The target is an ABC transporter ATPase from Bacteroidota.

Target sequence: MQVSYDEIPSSAKVWIYQSDRIIKADEKENIKKALSGFLNNWDSHQSPLKCYGDIWYDIFIIIMVDENLNNASGCSIDKSVHFIKEVEKEMGLSLMDRMIFAYKEKEDIKLVSRSDFQNGINKGDINENTRVFNNLVITKAEFELKWEVPLKESWHKQLC

Starting binder sequence: MENLSFEESEERVEELAKELGVSSDDFEKIKKEAYEEYGDRMNHIQWKQALQTVIILFLDANQ

Structure prediction before any mutation:
């Protein structure tokens, strides 16, 4: 059962799938429709999962599950991975296996290779205050506090 | 079973690590570091992402 962002509790589990490119407007609408269809039929042990999902910044597919009443099983998680793989195939996107770094430059998000990210650091174009995306957050509470943060507050600081 | 999903996720990340020039011995170190940092609080998808991140940090340190 898909619910709004505000209806998901702070304890919810979070999955973040970063695209290797900007998702086009028509692709975004198709993905959001397919995502809604998946989430509304997503269950664990024949009970609906209370969940949220959307596309953020035209780059991130974000899924959250409230596990207070019904936990996502291994089988339920496998179905979500299958959905993500179907999106990859249909749109020609990589959402799972790319070593692509996202950072903000003013209001724009740049997607760069590991080597170009390092070059940006070396040139000073990327610095300790540059906003980056810590995709390793696991709860909604962590997502709200630690996902989009200055580089010095993320694992990215170790690349300096 | 959940254990099979974890094993499958690790195998896929290990194949990626090999393609990137990470030895099997170094991948075992990477798994230990990821486990020490993140523990057993992650499901298999989050675990895969954590392993990928530690691989990135390993490759950077050994350039």
């Amino acid at each position: 059962m898909q619910v709004s962002y505000d209806e998901i509790p702070s304890s919810a589990k979070v999955w973040i799938y970063q695209s290797d490119r900007i998702i086009k407007a028509d692709e975004k609408e198709n993905i959001k429709k397919a995502l809604s269809g998946f989430l509304n039929n997503w269950d664990s042990h024949q009970s609906p999962l209370k969940c949220y999902g959307d596309i953020w910044y035209d780059i991130f597919i974000i899924i959250m599950v409230d596990e207070n009443l019904n936990n996502a099983s291994g089988c339920s998680i496998d179905k979500s991975v299958h959905f993500i793989k179907e999106v990859e195939k249909e749109m020609g996107l990589s959402l799972m296996d790319r070593m692509i770094f996202a950072y903000k430059e003013k209001e724009d998000i740049k997607l760069v290779s590991r080597s170009d990210f390092q070059n940006g650091i070396n040139k000073g174009d990327i610095n300790e205050n540059t906003r980056v995306f810590n995709n390793l957050v696991i709860t909604k509470a962590e997502f709200e506090l630690k996902w989009e943060v200055p580089l010095k507050e993320s694992w990215h600081k170790q690349l300096c | 079973m959940e254990n099979l999903s974890f094993e499958e996720s690790e195998e896929r990340v290990e194949e990626l690590a090999k393609e990137l020039g990470v030895s099997s011995d170094d991948f075992e170190k990477i798994k230990k570091e990821a486990y020490e940092e993140y523990g057993d609080r992650m499901n298999h998808i989050q675990w895969k992402q954590a392993l990928q991140t530690v691989i990135i940090l390993f490759l950077d340190a050994n350039q």

All structures and outcomes here are computed predictions rather than measurements, and real binding may differ.

## Design 1: Tyr38

What happens if we change the binder's loop residue tyrosine 38 to lysine?

Prediction: The substitution is harmful. Tyr38 rests against target Leu136, and with lysine the binder cannot be placed reliably. A flexible, charged chain is probably a poor replacement for a ring beside leucine.

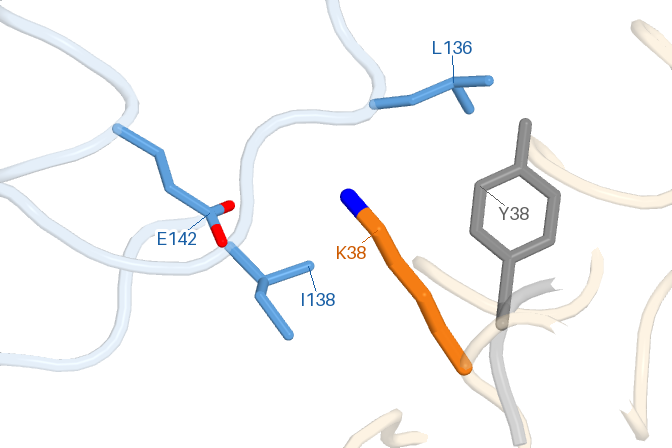
Tyrosine 38 to lysine, with the old side chain gray, the new one orange, and target Leu136, Ile138 and Glu142 blue. Here and below, any dashes link polar atoms that lie close in one sampled model; the text counts only contacts that most of the models share.

## Design 2: Thr53

In the binder's third helix, how does threonine 53 to leucine fare?

Prediction: It is expected to be harmful. Thr53 sits against target Leu136 and Trp155, while the leucine design has no dependable docking position. These neighbors are hydrophobic, so leucine's size or shape is the likelier problem.

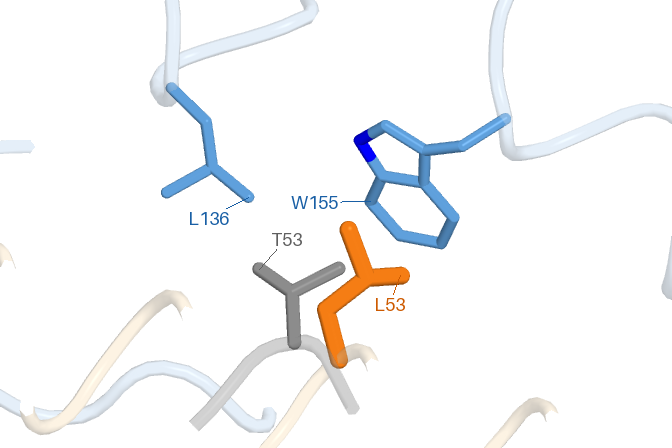
Threonine 53 to leucine, beside target Leu136 and Trp155.

## Design 3: Asn3

What about asparagine 3 to arginine, in the binder's opening loop?

Prediction: This is harmless but brings no gain. Neither side chain holds a steady contact with the target, and the starting design remains the incumbent.

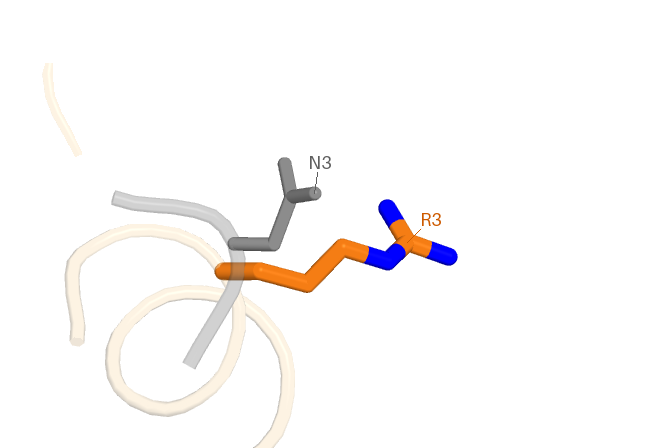
Asparagine 3 to arginine, with no target residue near enough to draw.

## Design 4: Leu4, Gln49, Thr53

What follows from combining leucine 4 to phenylalanine, glutamine 49 to aspartate and threonine 53 to valine?

Prediction: The combination is helpful and becomes the incumbent. In the third helix, Asp49 trades glutamine's hydrogen bond to the target's Ile16 backbone for packing and a salt bridge with target Arg98. Val53 keeps the contacts with target Leu136 and Trp155, plausibly because it is nonpolar yet, unlike leucine, shaped like threonine. Position 4, in the first helix, has no steady contact before or after. No single substitution can take the credit.

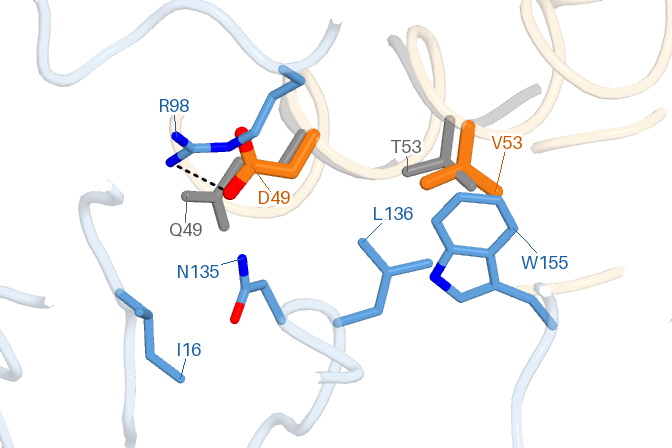
Glutamine 49 to aspartate and threonine 53 to valine, with target Ile16, Arg98, Leu136 and Trp155.

## Design 5: Asn43

Just before the binder's third helix, what does asparagine 43 to aspartate do?

Prediction: It is helpful, and we carry it forward. Asp43 keeps asparagine's packing against target Ile77 and adds a salt bridge to Lys13 and a hydrogen bond to Trp15. A carboxylate seems well suited to that amine and indole NH. Nearby, binder Gln46 gains contact with target Ile138, while binder Ile45 loses target Tyr17.

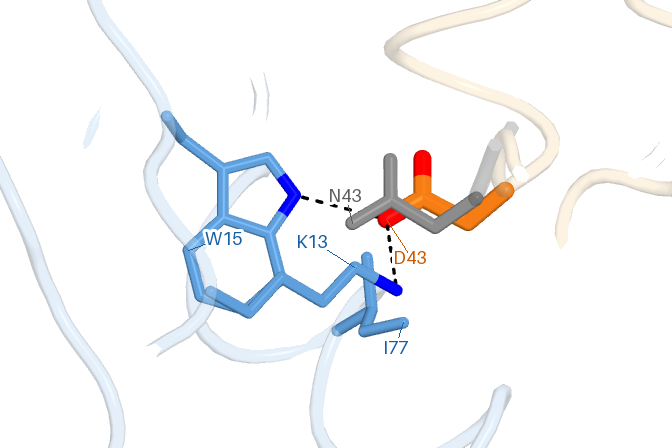
Asparagine 43 to aspartate, among target Lys13, Trp15 and Ile77.

## Design 6: Leu57

How does the third helix respond to leucine 57 to glutamine?

Prediction: The effect is harmful. Leu57 lies against target Trp155, Gln158 and Leu159. Glutamine makes a hydrogen bond to the Trp155 backbone but packs only against Gln158, and the new bond apparently cannot repay the lost hydrophobic contact.

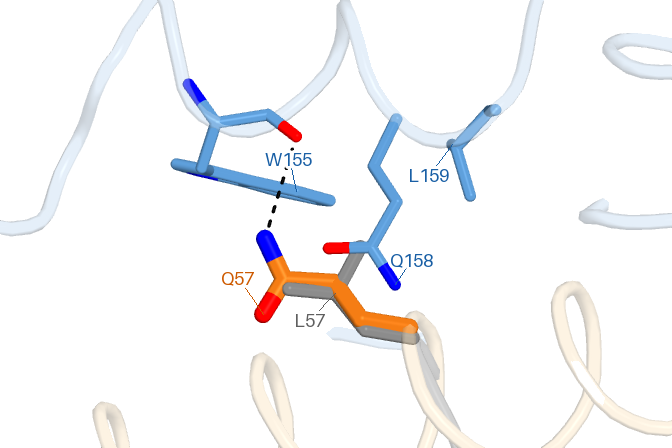
Leucine 57 to glutamine, facing target Trp155, Gln158 and Leu159.

## Design 7: Met42, Gln46, Gln63

Where do methionine 42 to phenylalanine, glutamine 46 to glutamate and glutamine 63 to arginine take us?

Prediction: Together they are very harmful, leaving no trustworthy model of the complex. The binder's loop residues Met42 and Gln63 only graze the target, whereas Gln46 hydrogen-bonds to the target's Val14 backbone and lies against Trp15 and Ile138. Glutamate lacks glutamine's side-chain donor, which may matter, though the other substitutions could contribute.

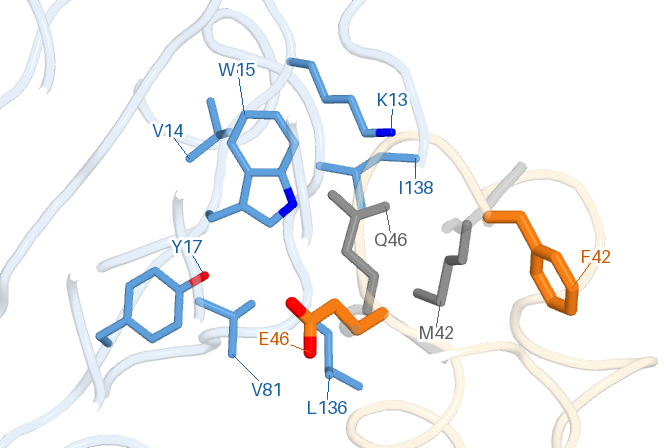
Glutamine 46 to glutamate and methionine 42 to phenylalanine, laid onto the earlier pose near target Val14, Trp15, Leu136 and Ile138.

## Design 8: Asn3

In the opening loop, what should we expect from asparagine 3 to proline?

Prediction: Proline is harmful. The incumbent's Asn3 brushes target Cys75 and Asp78, and proline has no lasting contact. So faint a loss explains little, and backbone restriction may matter more.

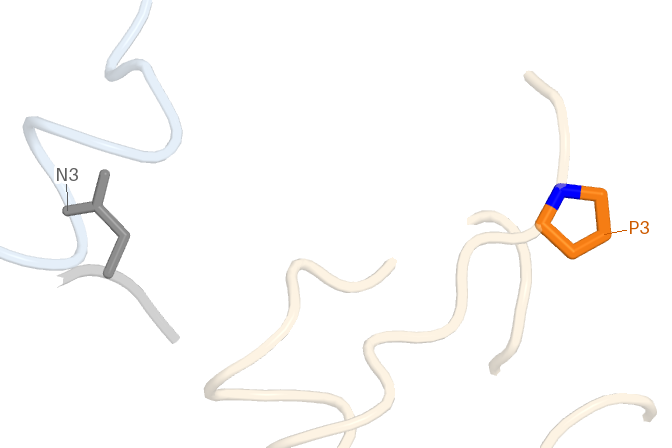
Asparagine 3 to proline, with the old binder laid onto the new pose and no target residue in drawing range.

## Design 9: Ile55

What comes of isoleucine 55 to leucine, in the third helix?

Prediction: The swap is harmless, and the incumbent stands. Ile55 only skims target Met99, so leucine's lack of steady contact seems to cost little.

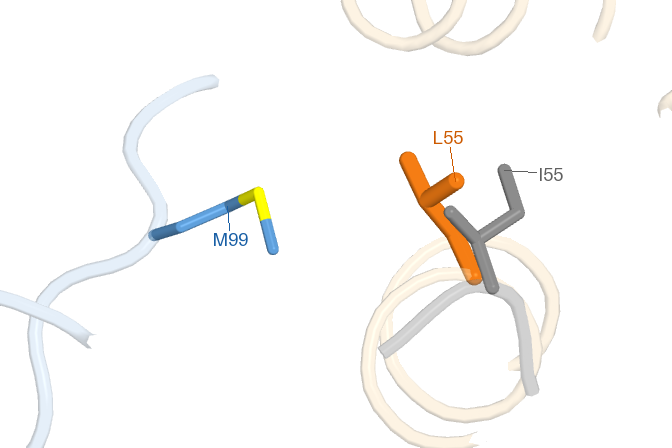
Isoleucine 55 to leucine, near target Met99.

## Design 10: Asn3, Leu20, Gln46

How do asparagine 3 to histidine, leucine 20 to valine and glutamine 46 to lysine act together?

Prediction: This set is harmful. Binder positions 3 and 20 lose marginal contacts. Lys46 keeps the bond to target Val14 and adds others to the Asn135 and Val137 backbone, but stops packing against Ile138. Binder Asp43 also loses its salt bridge with target Lys13. A positive charge near Lys13 may be unwelcome, although its effect is not isolated.

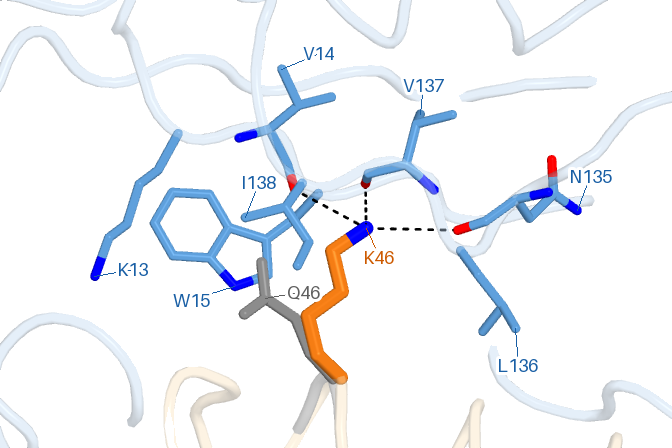
Glutamine 46 to lysine, with target Lys13, Val14, Trp15, Asn135, Val137 and Ile138.

## Design 11: Asn3

On the present incumbent, what does asparagine 3 to arginine do?

Prediction: It is again harmless, without benefit, and is not kept. Arg3 merely grazes target Asp78, as asparagine does, and the opposite charges form no steady salt bridge.

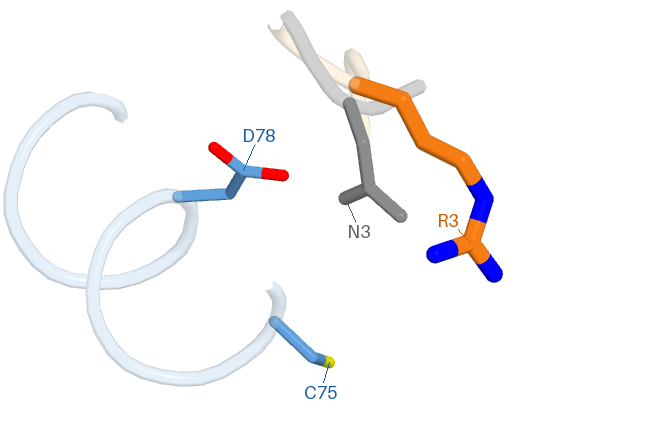
Asparagine 3 to arginine, near target Cys75 and Asp78.

## Design 12: Leu20, Gly39, Gln46

What if we combine leucine 20 to tyrosine, glycine 39 to proline and glutamine 46 to histidine?

Prediction: The result is helpful, giving a new incumbent. In the first helix, Tyr20 settles against target Met99, which leucine hardly reaches. His46 preserves glutamine's contacts with target Val14, Trp15 and Ile138 and adds packing against Lys13. Pro39 has no steady contact but might stiffen its loop. Elsewhere, binder Ile45 regains target Tyr17 and binder Gln52 bonds to the target's Met96 backbone, while binder Asp49 loses its packing against target Arg98.

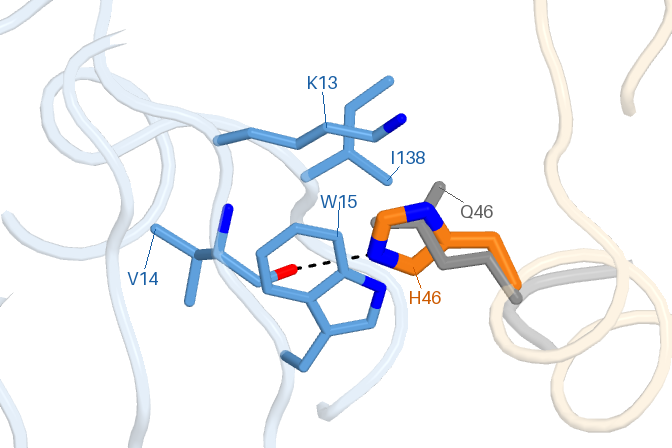
Glutamine 46 to histidine, among target Lys13, Val14, Trp15 and Ile138.

## Design 13: Ile45, Gln52, Val53

Within the third helix, how do isoleucine 45 to methionine, glutamine 52 to glycine and valine 53 to tryptophan fare?

Prediction: They are severely harmful, and the binder's placement becomes uncertain. In the incumbent, Ile45 fits against target Trp15, Tyr17, Ile77 and Val81, and Gln52 bonds to the target backbone at Met96 and Arg98. Glycine cannot make those side-chain bonds and tends to weaken helices, while tryptophan may crowd target Leu136 and Trp155. Any of the substitutions could be responsible.

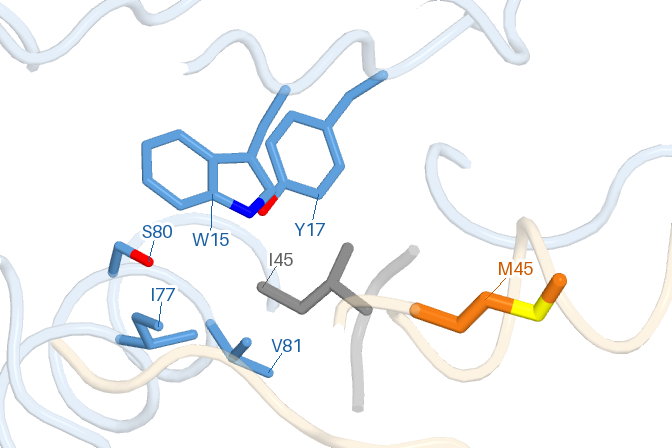
Isoleucine 45 to methionine, laid onto the earlier pose beside target Trp15, Tyr17, Ile77 and Val81.

## Design 14: His46

What happens on returning histidine 46 to glutamine by itself?

Prediction: The reversal is harmless, and the incumbent keeps histidine. Gln46 retains target Ile138 but loses Lys13, Trp15 and the Val14 bond, while binder Asp43 picks up packing against Lys13. The even outcome suggests that histidine alone does not explain the gain in design 12.

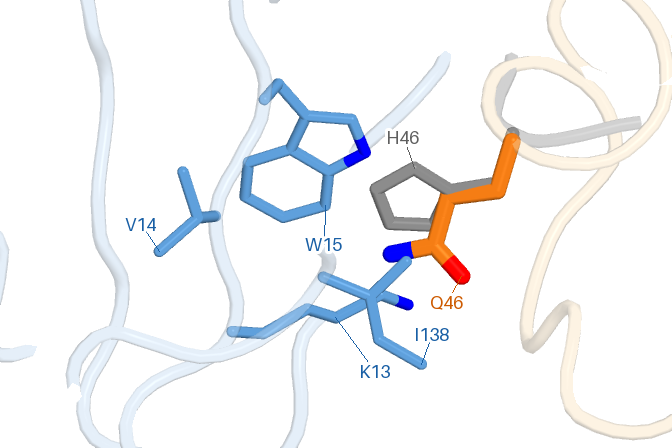
Histidine 46 to glutamine, with target Lys13, Val14, Trp15 and Ile138.

## Design 15: Phe4, Arg41, Val53

What do phenylalanine 4 to glutamate, arginine 41 to glycine and valine 53 to glutamate produce?

Prediction: The effect is strongly harmful, and no reliable complex emerges. In the incumbent, Phe4 now leans on target Val81, Val53 meets target Leu136 and Trp155, and loop residue Arg41 skims target Ile138. Putting charges against nonpolar surfaces is a likely cause, though glycine may also loosen the loop.

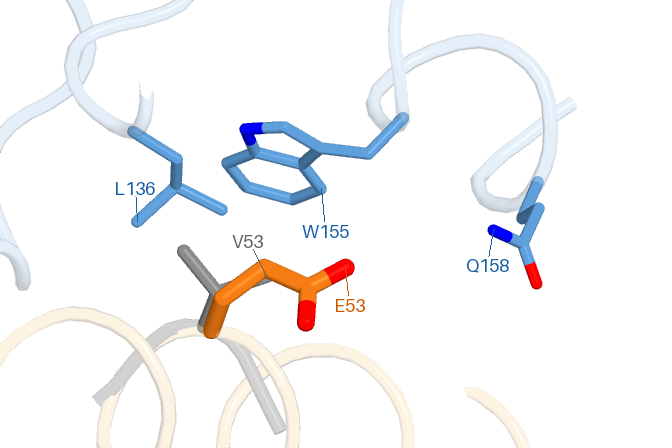
Valine 53 to glutamate, beside target Leu136, Trp155 and Gln158.

## Design 16: Glu2

In the opening loop, what is the effect of glutamate 2 to arginine?

Prediction: It is helpful, and this design becomes the incumbent. Neither residue steadily touches the target, and binder Asp43 loses its salt bridge to target Lys13. The contacts do not explain the gain.

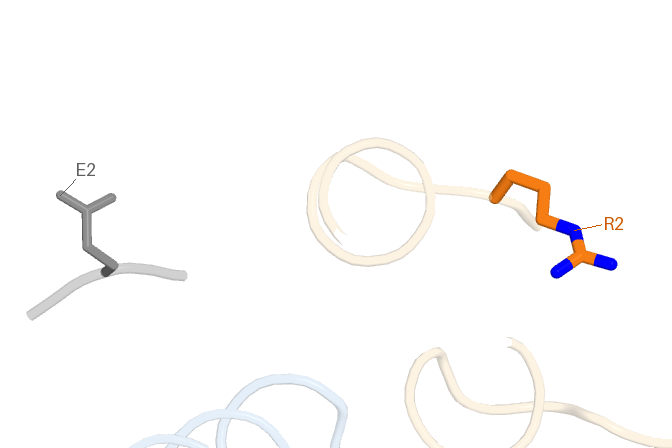
Glutamate 2 to arginine, with the old binder laid onto the new pose and no target residue close enough to show.

## Design 17: Tyr38, Lys48, Leu59

How about tyrosine 38 to glutamine, lysine 48 to serine and leucine 59 to valine?

Prediction: As a group they are very harmful. Gln38 scarcely reaches target Leu136, where tyrosine packs. In the third helix, Ser48 gives up lysine's packing and backbone hydrogen bond with target Met96, and Val59 retains only a trace of leucine's contact with target Arg114. Binder Arg41 also loses its bond to the Leu136 backbone. The smaller side chains seem to fall short, and the return of binder Asp43's salt bridge does not compensate.

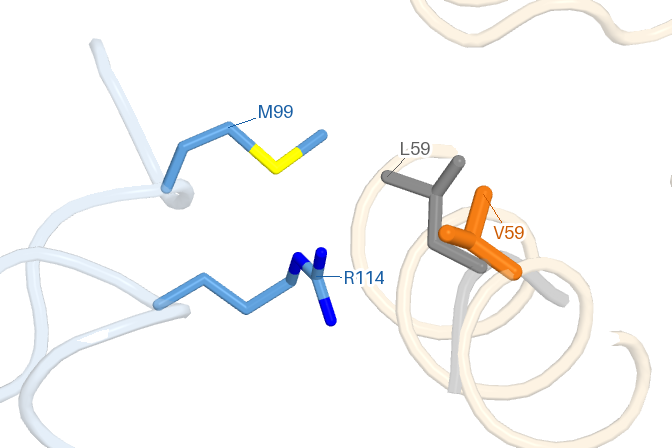
Leucine 59 to valine, near target Met99 and Arg114.

## Design 18: Ile45, Leu57, Asp60

Along the third helix, what follows from isoleucine 45 to proline, leucine 57 to valine and aspartate 60 to alanine?

Prediction: This design is markedly harmful. Pro45 abandons the target's Trp15, Tyr17, Ile77 and Val81, Val57 keeps only target Gln158, and Ala60 just brushes target Leu159. Binder Ser5 and Asp43 also lose their hydrogen bonds to the target. Thinner packing at both ends of the helix probably accounts for the decline.

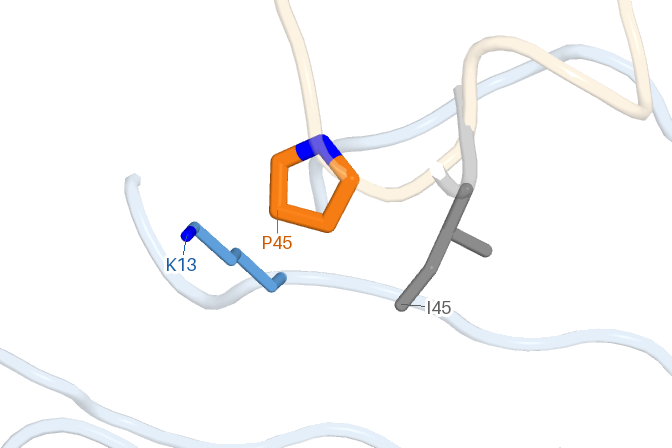
Isoleucine 45 to proline, with the old binder laid onto the new pose near target Lys13.

## Design 19: Leu16, Asp43, Ile56

What should we expect from leucine 16 to alanine, aspartate 43 to glutamate and isoleucine 56 to glutamate?

Prediction: The combination is highly harmful, with no convincing bound arrangement. The incumbent's Leu16, in the first helix, and Ile56, in the third, share target Met99, and Ile56 also meets target Phe101, Trp155 and Leu159. Shrinking one and charging the other plausibly spoils this hydrophobic cluster. The longer Glu43 might also miss aspartate's bond to target Trp15.

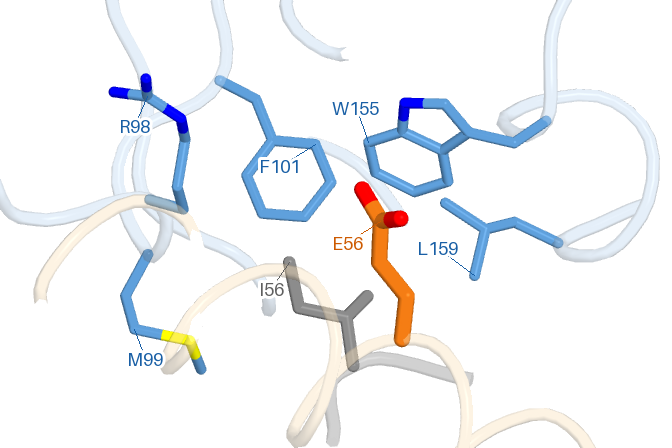
Isoleucine 56 to glutamate, laid onto the earlier pose among target Met99, Phe101, Trp155 and Leu159.

## What the target wants

The best overall is design 16, predicted to be far better than the start. It carries Arg2, Phe4, Tyr20, Pro39, Asp43, His46, Asp49 and Val53.

Final binder sequence: MRNFSFEESEERVEELAKEYGVSSDDFEKIKKEAYEEYPDRMDHIHWKDALQVVIILFLDANQ

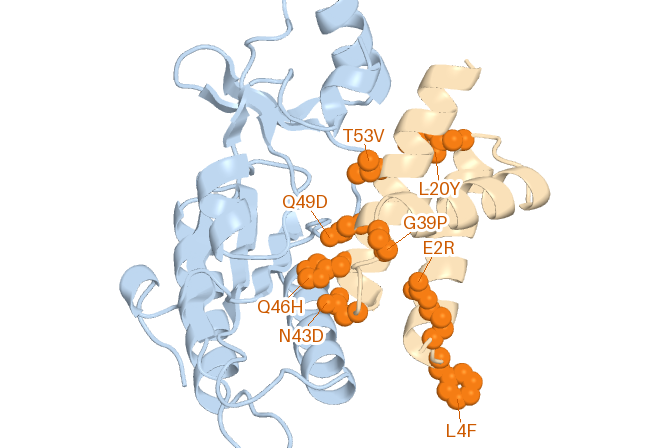
The final complex, with the target pale blue, the binder pale orange and side chains that differ from the start as orange spheres.

The predictions favor a third helix with a hydrophobic face: Ile45 against the target's Trp15, Tyr17, Ile77 and Val81, a compact residue such as Val53 against target Leu136 and Trp155, and Ile56 and Leu57 across the target's Met99, Phe101, Trp155 and Leu159 patch. Binder Leu16 and Tyr20 help cover target Met99, and an aromatic Tyr38 covers target Leu136.

Around that face, they favor aspartate at binder position 43, hydrogen-bonded to target Trp15, although its salt bridge appears dispensable. Position 46 accepts histidine or glutamine. Binder Asp49 pairs with target Arg98, while binder Lys48 and Gln52 reach the target backbone.

Single substitutions argue against lysine at binder position 38, leucine at 53, glutamine at 57 and proline at 3. Combined substitutions warn, less specifically, against charge at 46, 53 or 56, glycine or proline in the third helix, and shortening the side chains that reach the target.